User: An arginine on bacterial nitrite reductase [NAD(P)H] meets both an aspartate and a tryptophan of this antibody Fv. How should I read edits to that interface?

Target: MNDDDHVCLCFHVTRHKVMQFIRAERPKKASQLSECYGAGTGCGWCRPFLEKMMQESDPAEAELPEASVYAKERATYRQK

Starting Fv: VH: QVQLQESGPGLVKPSETLSLTCTVSGFSVSVAPLHWVRQAPGKGLEWLGVIYPFGITYYNTPFTSRLTISVDTSKNQFSLKLSSVTAADTAVYYCARNDDENELHWGQGTLVTVSS VL: EIVLTQSPDFQSVTPKEKVTITCRASQSASYFVHWYQQKPDQSPKLLIKHASTLLSGIPSRFSGSGSGTDFTLTINSLEAEDAATYYCQQDDWSSWTFGQGTKLEIK

The two are predicted to dock like this:
């Protein structure tokens, strides 16, 4: 996943915006990332990946799935 | 329609491993958050843990050394293993799934008794 | 770890009356608190998500409010089928906690 790819597809929040929020605001837990343009408060798909970004000392170190795989699996998650 | 059904032994001996399976239909276990929750007789609900897509797991703190949650995508099942059980682990065990509206779908629960 | 304390533990109520159940969090839960109904020998049923959002198919007599540390479930005109145990739950995405439960019985 690249910096311009969306981690939160419900609200179009990019990986870059989440990284900048973590670096600047230093939230204590991932649920506080809801203050980053509502991340994690829509369908809930991105929640575990936001957690991974919070677990790293630098959020850029979090290994997230490739953007096309991420979006495809989310589409399946939202079906039926 | 989404359905979840717990299965496994109703009786487990102390010090052994409690092993349960949740069989699901109507969705893929590989793309949904999947929870285990238990309820001791006459007591409240206790969350055990969750497995997210791509195998990402979180366990409730008291269980981190004893609990494993895993997925078998070929059978569309996910499972619970709780090691070193005691009588305090006697409970009804529920599996549950979050949907994309953050609504929970629960199994009907299965009683597991830990006794000699 | 967020501890949720419900009040009351038990209440015997007359149909048509208003019922209020409170849930207090040991630290801020923002609005990530949910309410469940559990009838005897049944799985829990989600009533309200995110403090105040009523789920589809849940009667409008149920409502929720609160944020931070104080949350309330209200049943405005109790029906006989509302006899159940009610739980609040904090959802911190990677960790859940439940309140101890509030049992409602019909007089």
């Amino acid at each position: 996943m690249n910096d311009d790819d969306h981690v939160c597809l419900c609200f179009h929040v990019t990986r870059h915006k989440v990284m900048q929020f973590i670096r600047a605001e230093r939230p204590k837990k991932a649920s506080q990332l809801s203050e980053c343009y509502g991340a994690g408060t829509g369908c809930g798909w991105c929640r575990p990946f936001l957690e991974k970004m919070m677990q790293e000392s630098d959020p850029a170190e979090a290994e997230l799935p490739e953007a096309s795989v991420y979006a495809k699996e989310r589409a399946t998650y939202r079906q039926k | 329609q989404v359905q979840l059904q717990e299965s496994g032994p109703g009786l487990v001996k102390p010090s052994e491993t409690l092993s349960l399976t949740c069989t699901v239909s109507g969705f893929s276990v590989s793309v949904a958050p999947l929870h285990w929750v238990r309820q001791a007789p006459g007591k409240g609900l206790e969350w055990l843990g969750v497995i997210y897509p791509f195998g990402i797991t979180y366990y409730n703190t008291p269980f981190t050394s004893r609990l494993t949650i895993s997925v078998d995508t070929s059978k569309n099942q996910f499972s619970l293993k709780l090691s070193s059980v005691t009588a305090a682990d006697t409970a009804v065990y529920y599996c549950a799934r979050n949907d994309d509206e953050n609504e929970l779908h629960w199994g009907q629960g299965t009683l597991v008794t830990v006794s000699s | 770890e967020i501890v949720l304390t419900q009040s009351p533990d038990f209440q015997s109520v007359t149909p048509k009356e208003k019922v209020t159940i409170t849930c207090r969090a040991s630290q801020s839960a923002s609005y990530f608190v949910h309410w469940y109904q559990q009838k005897p020998d049944q799985s829990p049923k989600l009533l309200i998500k995110h403090a105040s959002t009523l789920l589809s198919g849940i009667p409008s007599r149920f409502s929720g409010s609160g944020s931070g540390t104080d949350f309330t479930l209200t049943i405005n005109s109790l029906e006989a089928e509302d006899a159940a145990t009610y739980y609040c739950q904090q959802d911190d995405w990677s960790s859940w906690t439940f309140g101890q439960g509030t049992k409602l019985e019909i007089k």

Reply: The structures are models, and every verdict on binding is computed from them rather than measured. HC and LC mark the antibody's heavy and light chains, each numbered sequentially. Each step is compared with the baseline, the best design so far.

User: LC Trp93 lies against target Ala30, Ser31, Gly40, Arg47 and Leu50. What does aspartate in its place do?

Reply: It is predicted to diminish binding sharply. No reliable bound arrangement emerges, but a short, charged side chain probably cannot cover the surface that the broad indole ring does.

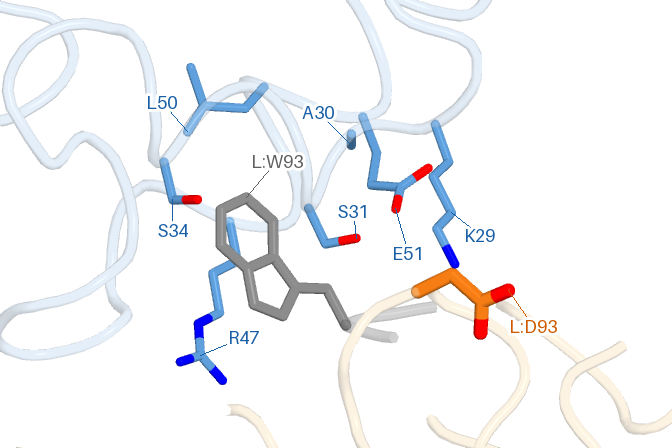
Aspartate in place of LC Trp93, overlaid on the earlier pose near target Ala30, Arg47 and Leu50, with the old side chain gray, the new orange and target residues blue. The close-ups each come from a single predicted structure, whose polar contacts are dashed; a bond that most other predictions lack is treated as absent in the text.

User: What about glycine in place of both HC Phe54 and LC Asp91? The first touches target Trp45, Phe49, Pro65, Val69 and Glu73; the second forms a salt bridge with target Arg47.

Reply: The pair comes out far behind in the prediction, and the complex cannot be modeled with confidence. Losing the ring, the charge pair or both could be responsible.

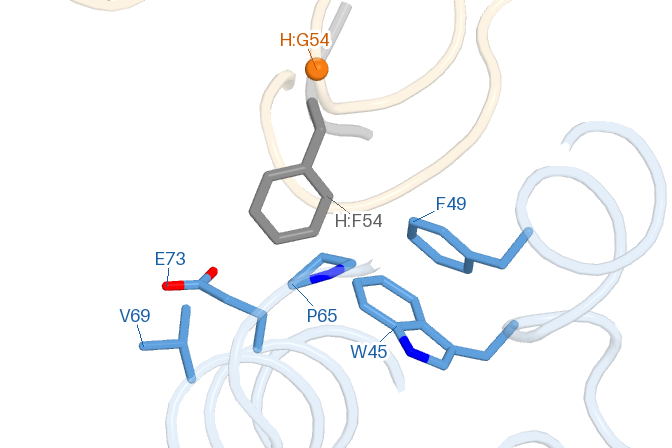
Glycine in place of HC Phe54, overlaid on the earlier pose near target Trp45, Phe49 and Val69.

User: And leucine in place of HC Asn102, which hydrogen-bonds to the backbone of target Gly42?

Reply: This is predicted to boost binding and joins the baseline. Leucine rests against target Cys43 and Arg47, suggesting that nonpolar contact is worth more here than the hydrogen bond.

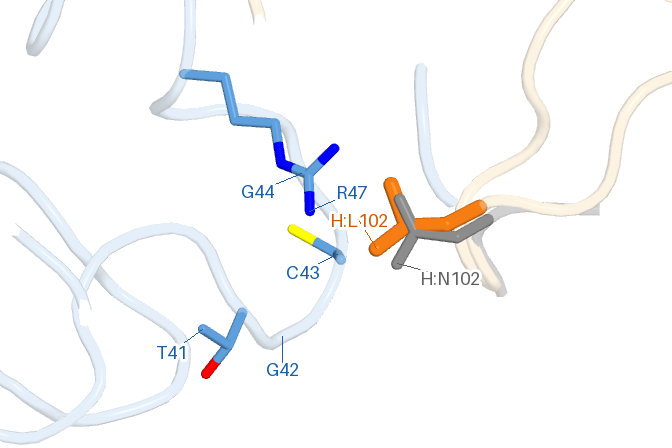
Leucine in place of HC Asn102, beside target Gly42, Cys43 and Arg47.

User: Suppose valine goes in place of that HC Leu102, with histidine in place of HC Val31, which contacts target Glu73, Thr76 and Tyr77.

Reply: Together they are computed to be strongly unfavorable. Histidine hydrogen-bonds to target Glu73 and keeps Thr76 but loses Tyr77, while valine reaches only Arg47. A salt bridge from HC Glu101 to target Lys80 also disappears. Lost packing at either position may outweigh the new bond.

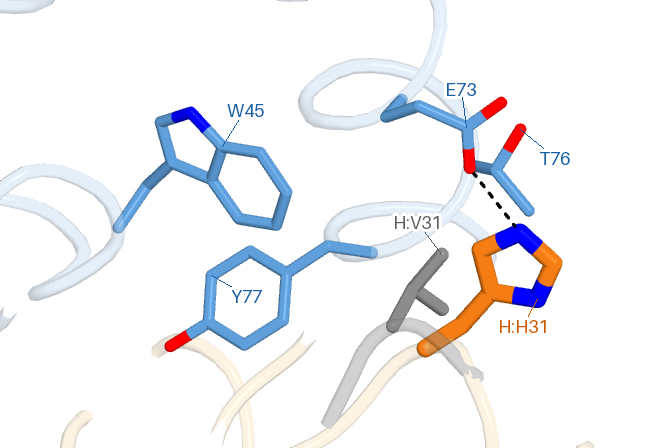
Histidine in place of HC Val31, near target Glu73, Thr76 and Tyr77.

User: LC Tyr31 grazes target Thr41, and LC Phe32 sits against target Ser31, Ser34 and Thr41. How about aspartate in place of the tyrosine and tryptophan in place of the phenylalanine?

Reply: That variant is predicted to bind more weakly. Aspartate makes no lasting contact, and tryptophan meets target Thr41 and Arg47 but leaves both serines. The larger ring may fit less well, though the two edits cannot be separated.

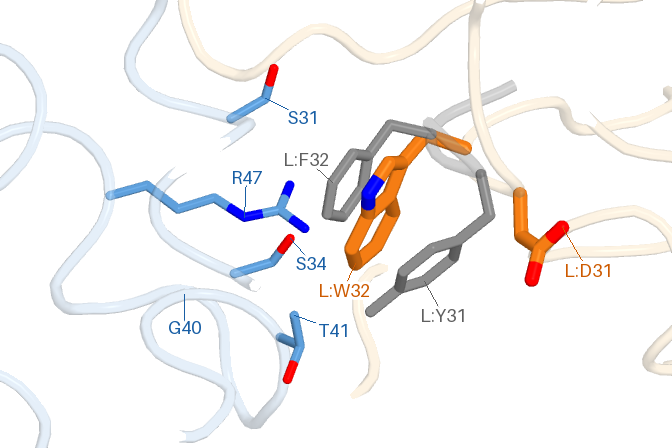
Aspartate in place of LC Tyr31 and tryptophan in place of LC Phe32, near target Ser31, Thr41 and Arg47.

User: What about just tyrosine in place of LC Phe32, on that serine and threonine patch?

Reply: It is predicted to be very harmful. The ring keeps target Ser34 and Thr41 but loses Ser31, and HC Phe54 and HC Ile56 shed contacts too. Accommodating the hydroxyl may shift the whole antibody.

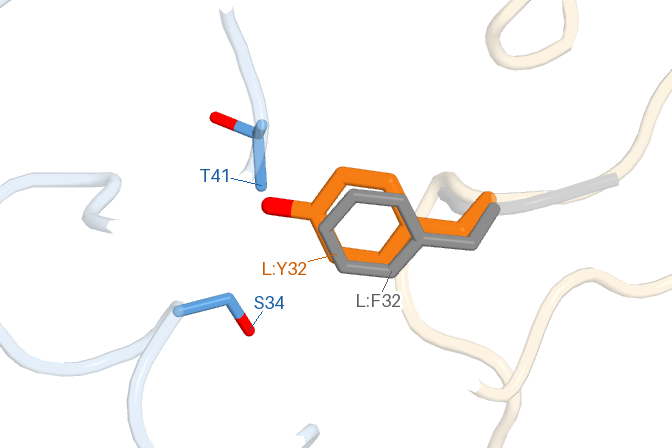
Tyrosine in place of LC Phe32 near target Ser34 and Thr41, with the old binder overlaid on the new pose.

User: And valine in place of LC Phe32, on the same patch?

Reply: The prediction puts it far behind. Valine only skims the patch, and despite some new contacts elsewhere, HC Val31 and HC Pro33 lose target Tyr77. Valine seems too short to fill the space that phenylalanine occupies.

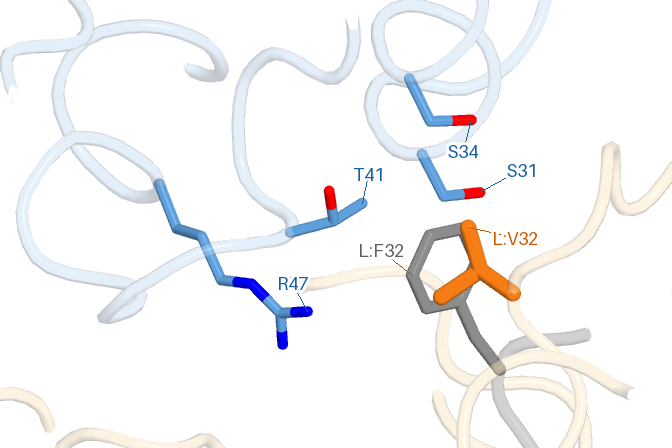
Valine in place of LC Phe32, near target Ser31, Ser34, Thr41 and Arg47.

User: What does arginine do in place of HC Val31, which touches target Glu73, Thr76 and Tyr77?

Reply: It is predicted to diminish binding. Arginine forms a salt bridge with target Glu73 and retains Thr76 but, like histidine, gives up Tyr77. The charge pair apparently does not make up for valine's compact fit.

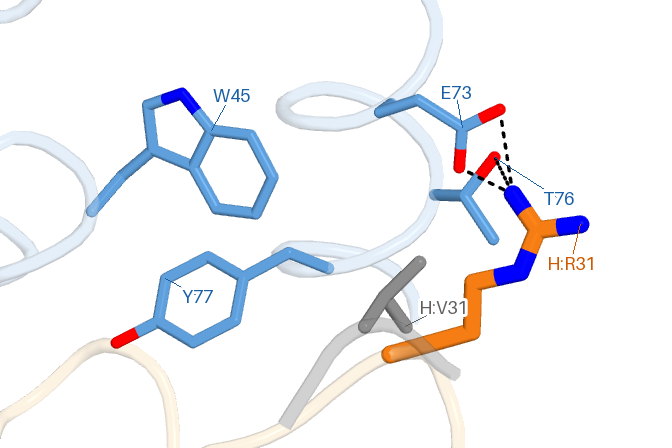
Arginine in place of HC Val31, near target Glu73, Thr76 and Tyr77.

User: How about proline in place of HC Phe54, in the largely hydrophobic patch around target Trp45 and Phe49?

Reply: This is computed to be highly unfavorable. Proline retains only target Phe49, and HC Asp99 loses its backbone hydrogen bond to target Tyr77. Proline probably covers too little and may also distort the loop.

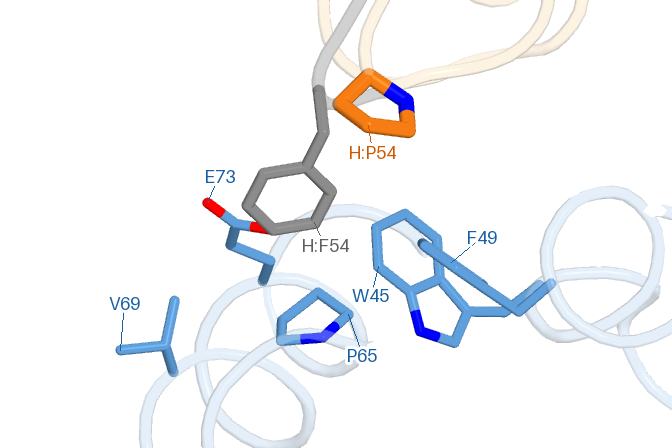
Proline in place of HC Phe54, near target Trp45, Phe49 and Pro65.

User: HC Ala32 just brushes target Tyr77. What happens with serine in its place?

Reply: It comes out ahead in the prediction and is carried forward. Serine touches that tyrosine just as lightly, so the contacts do not explain the gain.

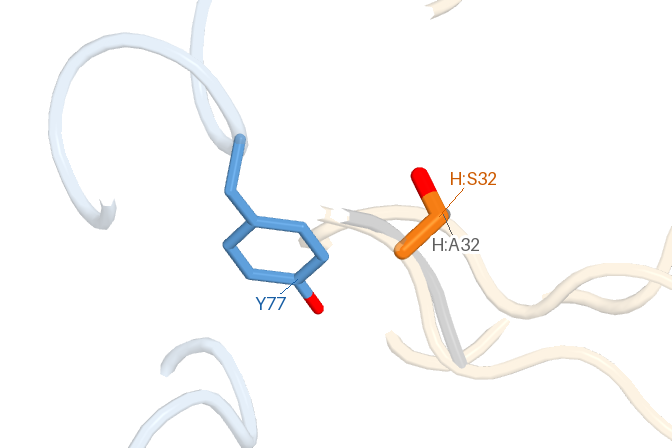
Serine in place of HC Ala32, beside target Tyr77.

User: And glycine in place of HC Leu102, which rests on target Cys43 and Arg47?

Reply: The variant is predicted to bind much more weakly, and its placement on the target is uncertain. Removing the side chain likely sacrifices packing and loosens the loop.

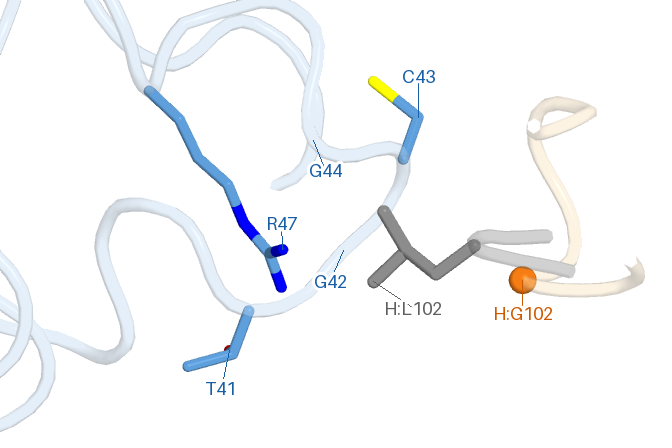
Glycine in place of HC Leu102, near target Cys43 and Arg47.

User: What about tryptophan in place of HC Val31, against target Glu73, Thr76 and Tyr77?

Reply: The edit is predicted to diminish binding greatly. Tryptophan contacts target Trp45 instead, while HC Pro53 and HC Phe54 lose that residue and HC Pro33 loses target Tyr77. Some contacts form elsewhere, but the bulky ring seems to displace its neighbors.

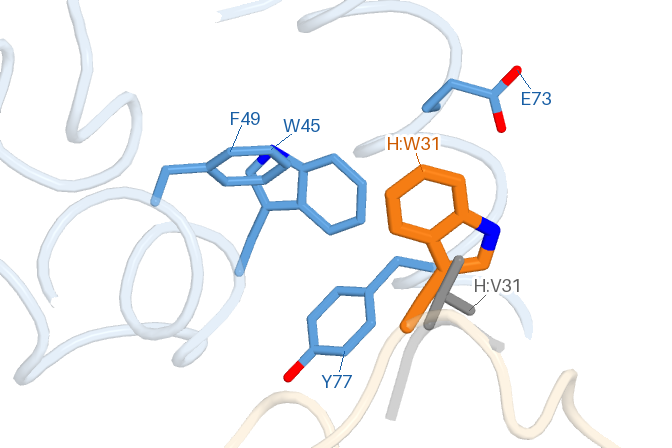
Tryptophan in place of HC Val31 near target Trp45 and Tyr77, with the old binder overlaid on the new pose.

User: With HC Ser32 present, HC Phe54 still covers its hydrophobic patch. How does proline in its place fare now?

Reply: Again it falls far behind in the prediction. This time proline has no stable target contact, which supports the idea that this position needs an aromatic ring.

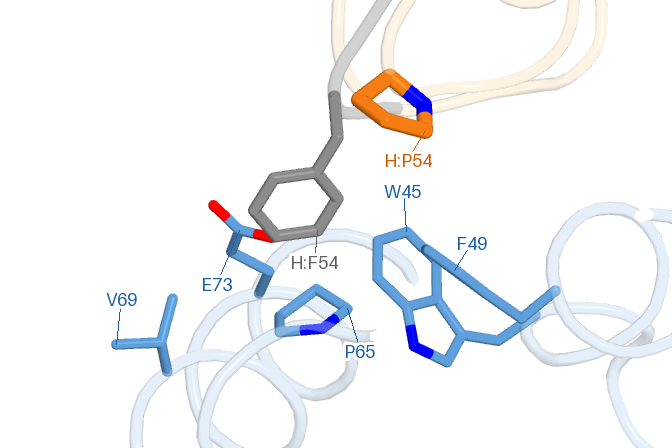
Proline in place of HC Phe54, near target Phe49, Val69 and Glu73.

User: Consider leucine in place of HC Pro33, which leans on target Tyr77, plus tyrosine in place of HC Glu101, which grazes target Lys80.

Reply: The combination is predicted to be harmful. Leucine keeps target Tyr77, and tyrosine scarcely reaches Gly42 and Lys80. HC Leu102 gains contacts, but HC Phe54 and HC Ile56 lose some, which may account for the decline. Neither edit can be blamed alone.

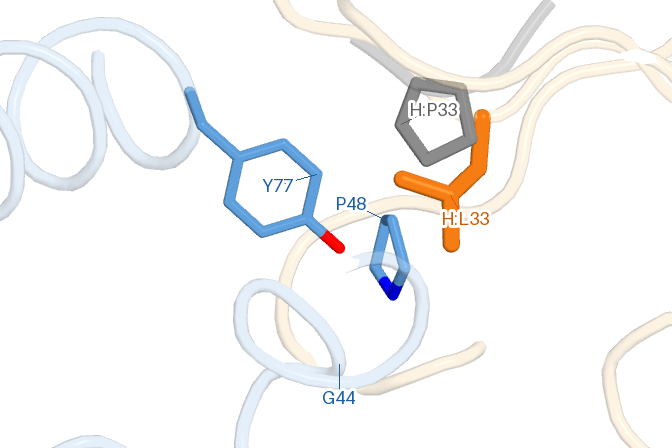
Leucine in place of HC Pro33, near target Gly44, Pro48 and Tyr77.

User: What of tyrosine in place of HC Phe54, whose patch includes target Glu73, with asparagine in place of LC Tyr31, which brushes target Thr41?

Reply: The pair is predicted to be helpful, and both enter the baseline. Tyrosine loses target Trp45 and Val69 but keeps Phe49, Pro65 and Glu73, adding a hydrogen bond to that glutamate. Asparagine makes no steady contact. Hydrogen bonds also appear from HC Tyr58 to target Gln55 and from HC Arg97 to the backbone of target Tyr77. A ring with a hydroxyl plausibly suits a greasy patch with an acidic edge, though neither edit is tested alone.

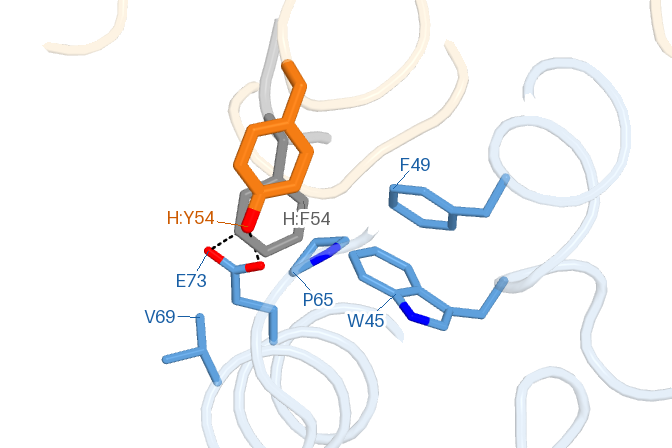
Tyrosine in place of HC Phe54, near target Phe49, Pro65 and Glu73.

User: What happens with phenylalanine in place of HC Tyr54, now bonded to target Glu73, and asparagine in place of HC Leu102, which touches target Cys43 and Arg47?

Reply: This double reversion is computed to be unfavorable. Phenylalanine regains target Trp45 and Val69, but the hydrogen bonds just described vanish, and asparagine only skims its surroundings. Either loss could contribute.

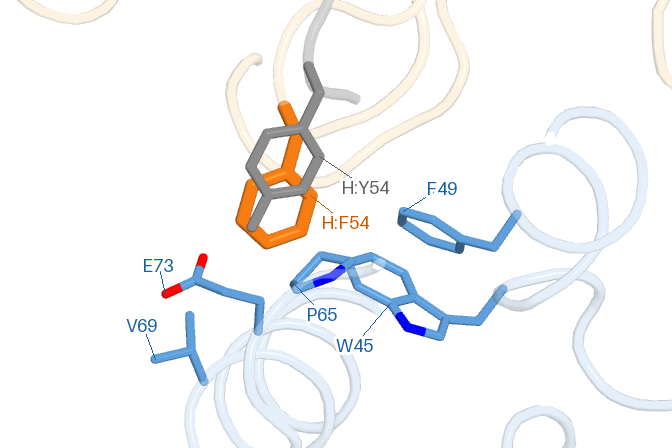
Phenylalanine in place of HC Tyr54, near target Trp45, Val69 and Glu73.

User: Which design ranks best overall?

Reply: The one carrying HC Ser32, HC Tyr54, HC Leu102 and LC Asn31, which is predicted to bind much more tightly than the start.

Its sequence: VH: QVQLQESGPGLVKPSETLSLTCTVSGFSVSVSPLHWVRQAPGKGLEWLGVIYPYGITYYNTPFTSRLTISVDTSKNQFSLKLSSVTAADTAVYYCARNDDELELHWGQGTLVTVSS VL: EIVLTQSPDFQSVTPKEKVTITCRASQSASNFVHWYQQKPDQSPKLLIKHASTLLSGIPSRFSGSGSGTDFTLTINSLEAEDAATYYCQQDDWSSWTFGQGTKLEIK

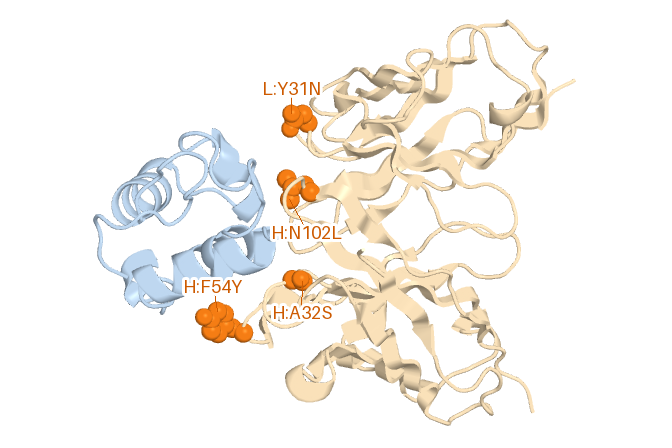
The whole final complex, with the target pale blue, the binder pale orange and side chains that differ from the start as orange spheres.

User: So what does this target want from a binder?

Reply: The predictions favor aromatic rings on separate patches: LC Trp93 against target Arg47 and Leu50, LC Phe32 against target Ser31, Ser34 and Thr41, and HC Tyr54, or phenylalanine there, against target Phe49 and Pro65. They also favor aliphatic side chains of matching size, with HC Leu102 on target Cys43 and Arg47 and compact HC Val31 beside target Tyr77. HC Ser32 is preferred to alanine for unclear reasons.

In the model, LC Asp91 pairs with target Arg47, LC Asp92 with target Lys29, and HC Asp100 with target Arg78 and Lys80, although no step isolates these salt bridges.

The predictions argue against shrinking the aromatic anchors or HC Leu102, adding a hydroxyl to LC Phe32, and enlarging HC Val31, even for a new hydrogen bond or salt bridge.